# Fitting a minibinder to the edge of an alpha/beta hydrolase

The target is an alpha/beta hydrolase, a fold built from a central beta sheet flanked by helices. The binder is a 65-residue miniprotein.

Target sequence: MTATTTHVFLSHGLESGPGSTKILAMKQAAEELPGVTAVAVDHRSSKDPTTRLEQMRDAIEKAGAVPERTILAGSSMGGWVCAQTSAHQRVLGCFLLAPALALPRYPQSNPVIQADHIQIIHGWEDDVVPVVPVIELAQQQKLPMLVVPDGHRLENSLERVVSEFRQFLLRAGL

Starting binder: MVIRLYYDDDGKAKLRLIPDRNSSPASRRRARKLARYLRRYFRRNKNSLSFDDDDDDDFDDDDDD

The site comprises an exposed target strand, Met145 to Val148, a neighboring helix carrying Val132, Ile135, Glu136 and Gln139, and loops bearing Trp124, Glu125, Lys142 and Pro149. The binder's first strand pairs with the target strand through backbone hydrogen bonds, from Ile3 to Val147 and from Leu5 to Met145. The binder's helix lies across the target helix and Trp124.

All structures and binding effects here come from computation, with nothing measured in the lab. Each candidate is compared with the parent sequence, meaning the best design so far. Below, residues numbered up to 65 are the binder's, and those above 100 are the target's.

## The paired strand and the helix beside it

If Tyr7His + Ala31Met + Leu38Ala were made, would you expect a stronger or weaker binder?

Prediction: weaker. Tyr7 hydrogen-bonds to the backbone of the target's Ala138 and Leu143 and packs against Gln139 and Lys142 through Pro144. The smaller histidine reaches only Lys142 and Leu143. Position 31 trades Trp124 for Pro149, and position 38 trades Ile135 for Trp124. Reduced packing at 7 or 38 is a plausible cause.

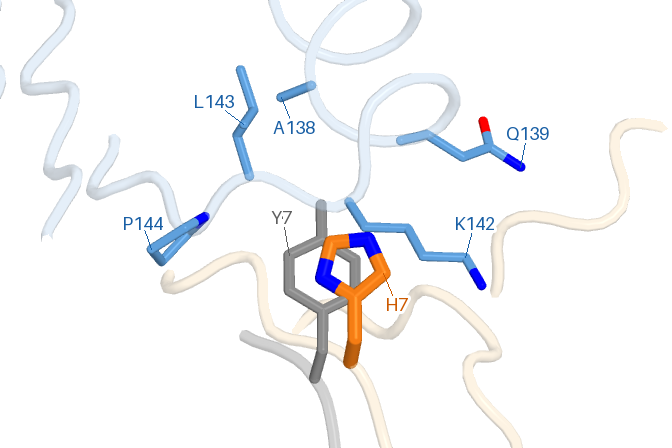
Tyr7His beside Ala138, Gln139, Lys142 and Leu143, with the old side chain in gray, the new one in orange and target residues in blue. The close-ups each come from a single predicted structure, whose polar contacts are dashed; only those that persist from model to model count as bonds in the text.

Would you estimate that Arg30Lys improves, impairs or maintains binding?

Prediction: it likely maintains it. Both side chains on the binder's helix form a salt bridge with the target's Glu125, suggesting that either positive group will serve. The parent keeps its arginine.

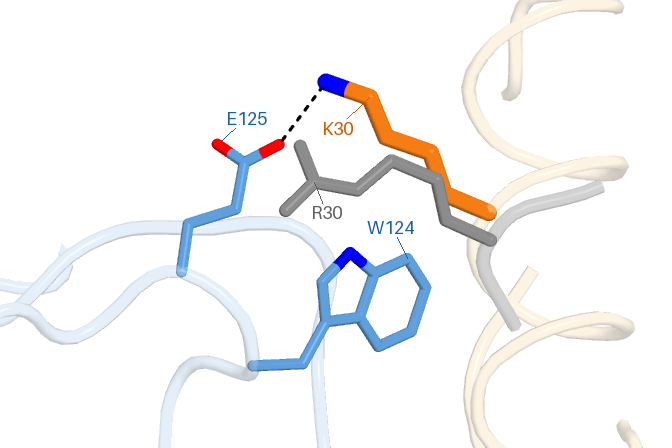
Arg30Lys near the target's Trp124 and Glu125.

What happens to binding in the Tyr7Glu + Phe42Lys variant?

Prediction: it likely falls sharply. The candidate has no reliable docked arrangement, so its contacts cannot be read. Two aromatic rings, including the one covering the target's Ile135 and Gln139, give way to charges, which are generally costly to bury.

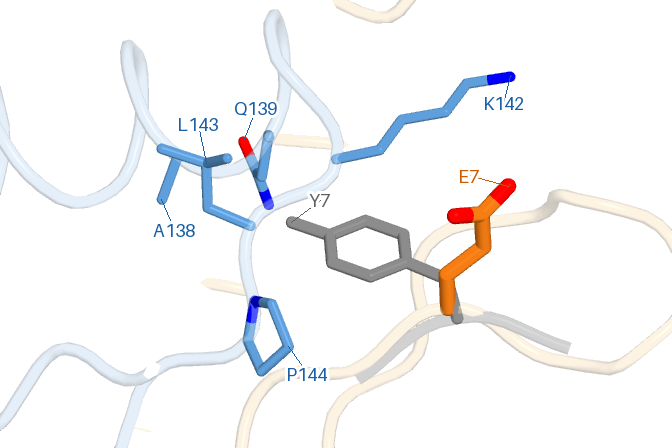
Tyr7Glu with the target's Ala138, Gln139, Lys142 and Leu143.

What is the expected affinity change for Arg4Met + Tyr7Leu + Ala13Val?

Prediction: a decrease. Met4 still lies against the target's Leu146 but cannot form arginine's salt bridge with Glu164. Leu7 retains only Lys142 among tyrosine's partners. Val13, on the binder's second strand, packs against Gln139 and Lys142, apparently without making up the difference.

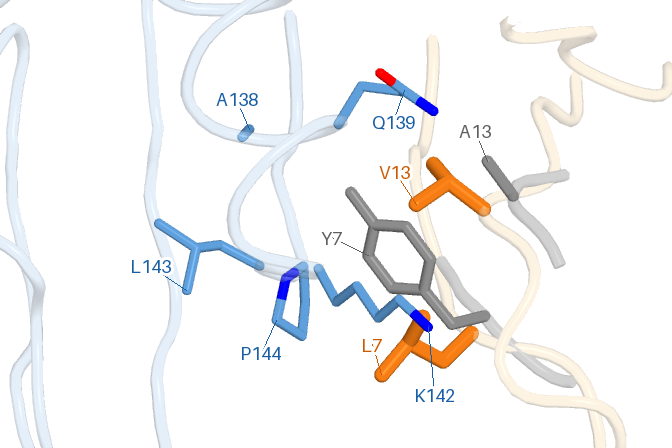
Tyr7Leu and Ala13Val near the target's Gln139, Lys142 and Leu143.

Gain, loss or no change from Ser27Trp?

Prediction: loss. Serine on the binder's helix only grazes the target's Trp124 and Pro149, whereas tryptophan presses against both, plus Glu125 and Asp150. The added contact does not explain the result, though a bulky ring may sit poorly among these acidic loop residues.

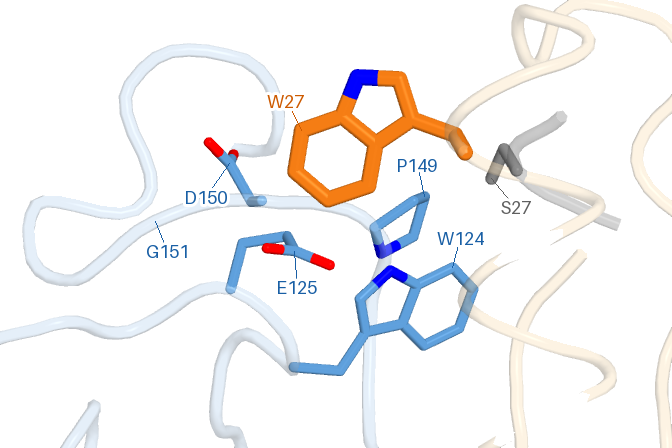
Ser27Trp among the target's Trp124, Glu125, Pro149 and Asp150.

Is Tyr7Trp + Tyr37Asn likely to make the binder stickier toward the target?

Prediction: no, likely less sticky. Trp7 covers much of the same target surface but gives up Pro144 and both hydrogen bonds. Position 37 leaves the hydrophobic Val132 and touches Trp124 instead. Either substitution could be responsible.

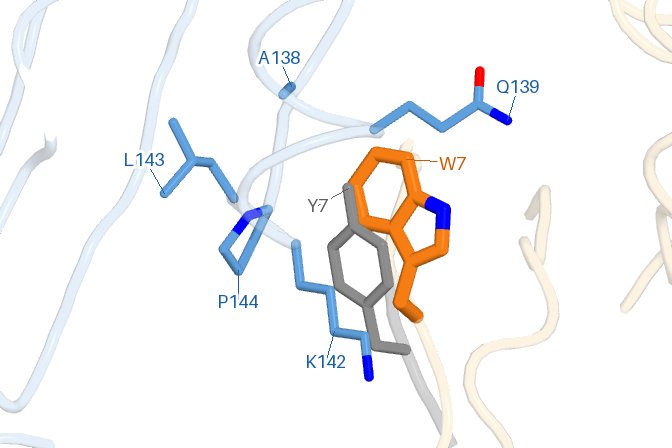
Tyr7Trp beside the target's Ala138, Gln139, Lys142 and Leu143.

Would Leu5Phe + Ser27Glu + Phe42Val give a stronger or weaker binder?

Prediction: weaker. Phe5 preserves the strand pairing with the target's Met145 and adds Gln139, while Glu27 meets Pro149. However, the short Val42 loses Ile135 and scarcely reaches Gln139, and Tyr7 also lets go of Gln139. Thinner coverage of the target helix may outweigh the additions.

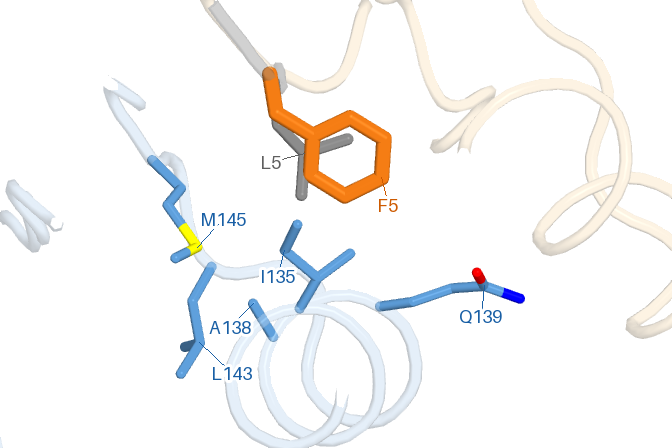
Leu5Phe near the target's Ile135, Gln139 and Met145.

Does Tyr7Phe + Leu38Tyr improve, impair or maintain binding?

Prediction: it likely improves it. Phe7 keeps tyrosine's packing from Gln139 to Pro144 without the hydroxyl, so those hydrogen bonds appear dispensable. Tyr38 spans the target's Val132 and Ile135, where leucine reached only Ile135. Broader hydrophobic coverage may help, although neither substitution is tested alone, and Arg4 loses its salt bridge. Both enter the parent sequence.

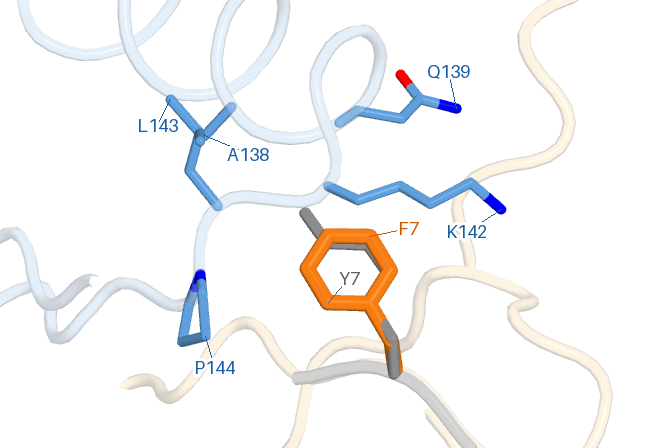
Tyr7Phe beside the target's Gln139, Lys142, Leu143 and Pro144.

## Around Trp124 and the target helix

What happens to binding with Ile3Leu?

Prediction: it likely goes down. In the updated parent, Ile3 packs against the target's Trp124. Leucine keeps that contact and the backbone bond to Val147, and adds packing on Val147. But Ala31 loses Trp124, and Tyr38 moves from Ile135 toward Trp124 and Val131. The different branching seems to disturb how the binder's helix sits.

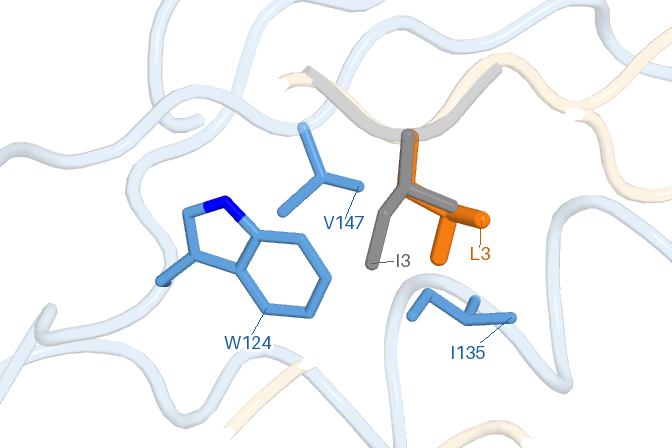
Ile3Leu with the target's Trp124, Ile135 and Val147.

What affinity change is expected for Tyr41Leu?

Prediction: an increase. Tyr41 packs on the target's Val132 and hydrogen-bonds to Glu136, while leucine only brushes them. Next door, Phe42 gains packing and a backbone hydrogen bond with Gln139, though a few contacts elsewhere disappear. The smaller side chain may let the helices settle together differently. Leu41 is carried forward.

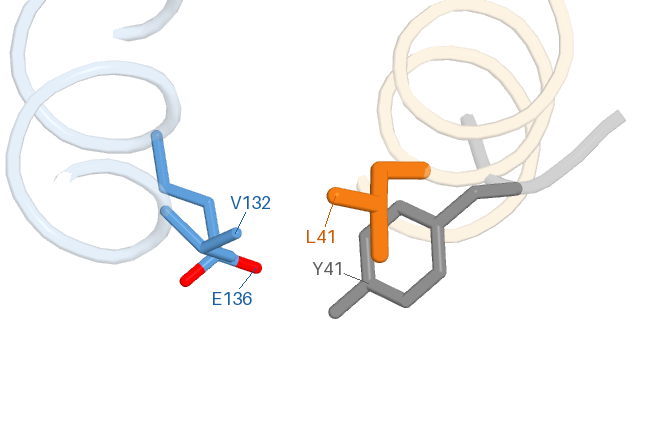
Tyr41Leu near the target's Val132 and Glu136, with the old binder overlaid on the new pose.

Gain, loss or no change from Leu5Phe + Phe7Glu?

Prediction: a large loss. Glu7 forms a salt bridge with the target's Lys142 but abandons Gln139 and Leu143. Phe5 adds Ile135 and Val147, while Phe42 loses Ile135 and its hydrogen bond to Gln139. The charge pair may be a poor substitute for a ring, and Phe5 may also crowd its neighbors.

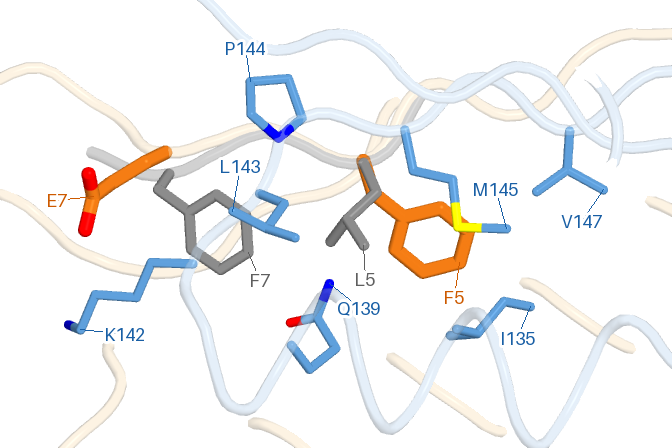
Leu5Phe and Phe7Glu with the target's Ile135, Gln139, Lys142 and Met145.

Is Ile3Val likely to make the binder stickier?

Prediction: no, likely far less sticky. Valine keeps the backbone bond to the target's Val147 but, one carbon shorter, no longer packs against Trp124. Phe42 also loses its hydrogen bond to Gln139. Together with the leucine result, this suggests that position 3 needs both isoleucine's reach and its shape.

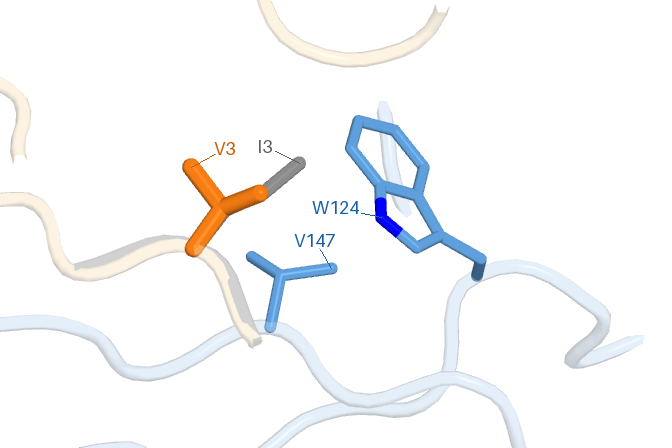
Ile3Val beside the target's Trp124 and Val147.

If Ser27Gln + Tyr37Phe + Phe42Met were made, would the binder be stronger or weaker?

Prediction: stronger. Gln27 packs against the target's Pro149, where serine has no consistent contact in the parent. Phe37 skims Val132 as tyrosine did, and the flexible Met42 retains phenylalanine's interactions with Ile135 and Gln139. Pro149 is the visible addition, but tryptophan and glutamate reached it too, so it cannot settle the credit. All three substitutions join the parent sequence.

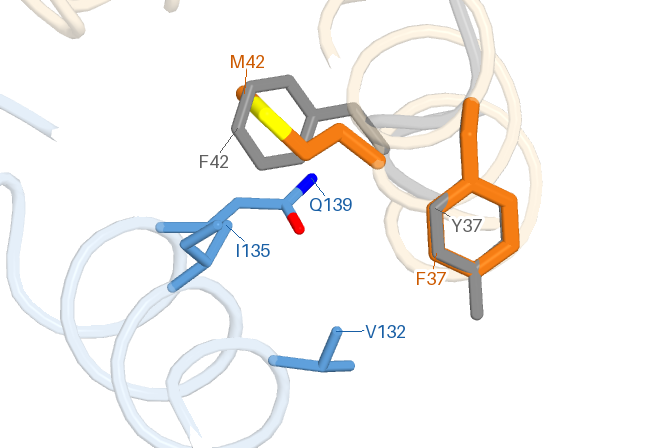
Phe42Met and Tyr37Phe facing the target's Val132, Ile135 and Gln139.

## The strand pairing and outlying positions

On this updated parent, does Ile3Val improve, impair or maintain binding?

Prediction: it likely impairs it severely. Packing on the target's Trp124 disappears again. Across the interface, Met42 loses Ile135, and the binder's Asn45 loses a hydrogen bond to Glu136. A restored salt bridge from Arg4 to Glu164 does not appear to compensate.

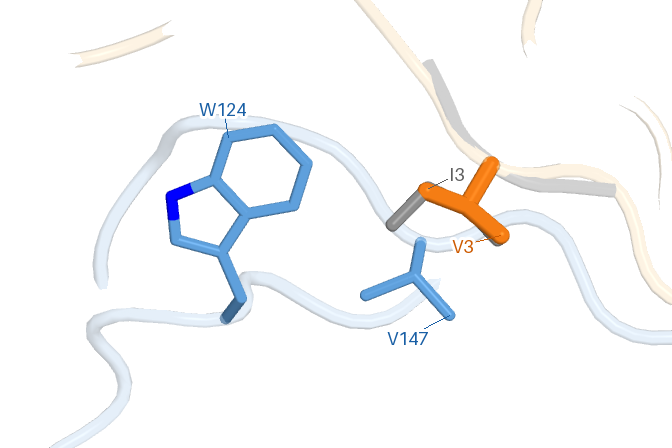
Ile3Val with the target's Trp124 and Val147.

What happens to binding in the Ile3Val + Asn47Asp + Asp64Pro variant?

Prediction: it likely drops steeply. Positions 47 and 64 lie in the binder's acidic tail and make no lasting target contact before or after. The losses at Trp124, Ile135 and Glu136 match those of Ile3Val alone, making valine the probable cause.

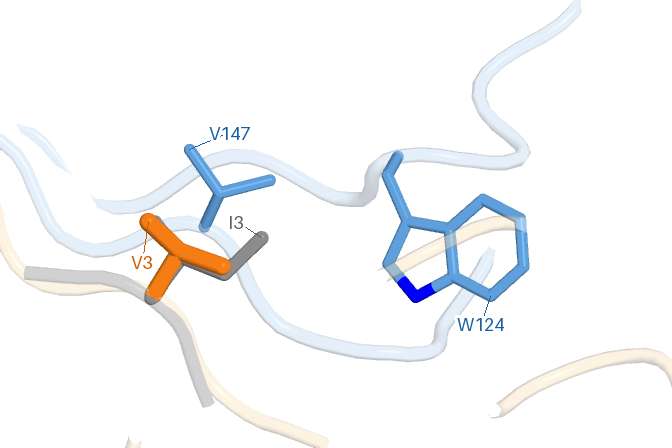
The Ile3Val substitution near the target's Trp124 and Val147.

What is the expected affinity change for Ile3Val + Asp52Thr?

Prediction: a large decrease. Neither residue at tail position 52 engages the target steadily. Val3 misses Trp124, and Met42 loses both its Ile135 packing and its hydrogen bond to Gln139. Removing a negative charge from the tail offers no evident rescue.

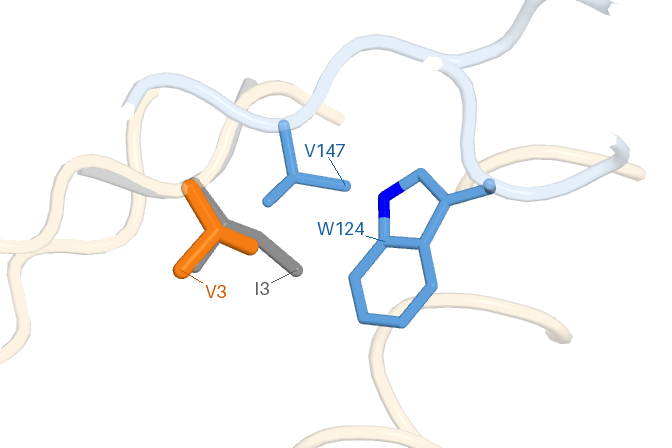
Ile3Val next to the target's Trp124 and Val147.

Gain, loss or no change from Ile3Val + Lys14His?

Prediction: a large loss. Position 14, on the binder's second strand, stays clear of the target with either side chain. Val3 lacks the Trp124 contact, and the binder shifts, taking Gln27 off Pro149 and Met42 off Ile135. Valine alone could account for a drop of this size.

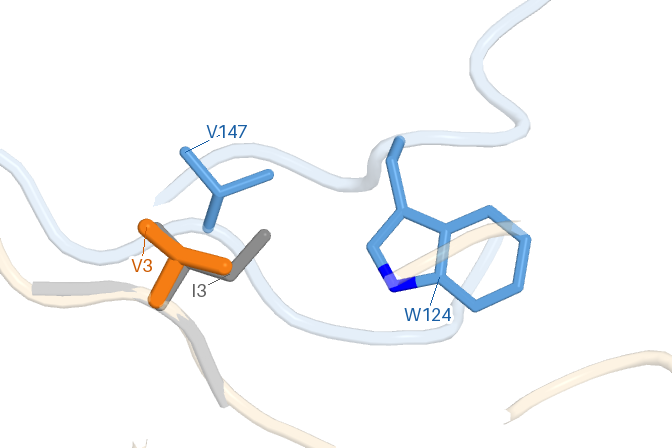
A close view of Ile3Val and the target's Trp124 and Val147.

## Along the binder's helix

Is Leu34Ile + Asn45His likely to make the binder stickier?

Prediction: no, likely less sticky. Ile34 touches the target's Trp124 as leucine did, but Arg30 loses its packing there and Gln27 leaves Pro149. His45 exchanges asparagine's hydrogen bond to Glu136 for packing on Gln139. The missing bond could matter, as could isoleucine's poorer suitability for a helix.

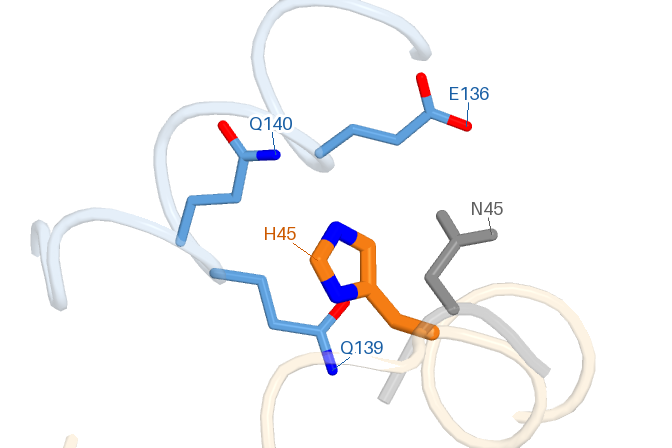
Asn45His near the target's Glu136, Gln139 and Gln140.

Would you call Gln27Met + Arg30Val + Met42Tyr a stronger or weaker binder?

Prediction: much weaker. No dependable binding pose emerges. Valine cannot reproduce Arg30's salt bridge to the target's Glu125, and the other substitutions alter side chains resting on Pro149, Ile135 and Gln139. Their individual effects remain unresolved.

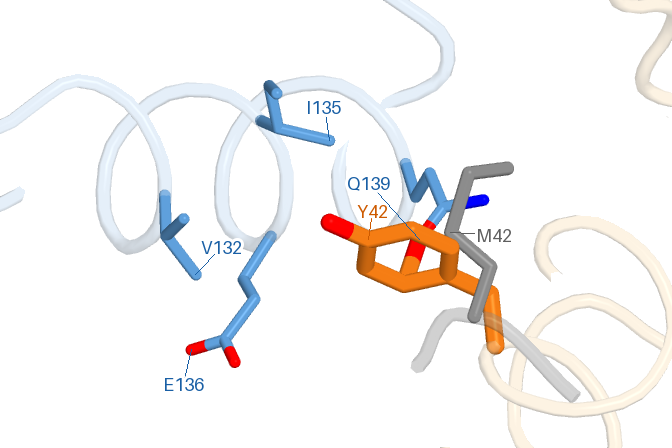
Met42Tyr with the target's Val132, Ile135, Glu136 and Gln139.

## The whole interface

The best design carries Tyr7Phe + Ser27Gln + Tyr37Phe + Leu38Tyr + Tyr41Leu + Phe42Met. It is predicted to bind far better than the starting binder, with a confidently modelled interface.

Final binder: MVIRLYFDDDGKAKLRLIPDRNSSPAQRRRARKLARFYRRLMRRNKNSLSFDDDDDDDFDDDDDD

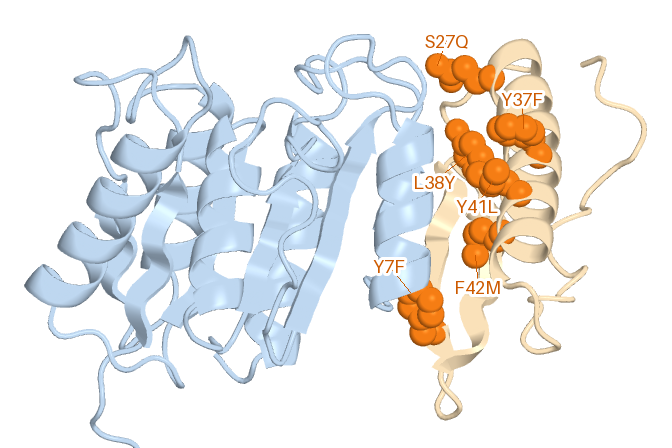
The final complex, with the target in pale blue, the binder in pale orange and side chains that differ from the start as orange spheres.

The predictions favor a binder strand paired with the target's Met145 and Val147, with isoleucine at position 3 reaching Trp124. They favor keeping Leu5 and placing phenylalanine at 7 against Gln139, Lys142 and Leu143, although the evidence at those two positions comes from combined substitutions.

On the binder's helix, the favored design surrounds Trp124 with Arg30, Ala31 and Leu34, and either arginine or lysine at 30 can pair with Glu125. Tyr38 and Met42 provide hydrophobic cover for Ile135, and leucine is preferred to tyrosine at 41. Gln27 rests on Pro149, Asn45 hydrogen-bonds to Glu136, and the loop residue Asp20 pairs with Arg160.

The clearest things to avoid are valine or leucine at 3 and tryptophan at 27, each predicted to weaken binding on its own. Glutamate at 7 and valine or lysine at 42 also merit caution, since they appear only in combinations predicted to bind less well.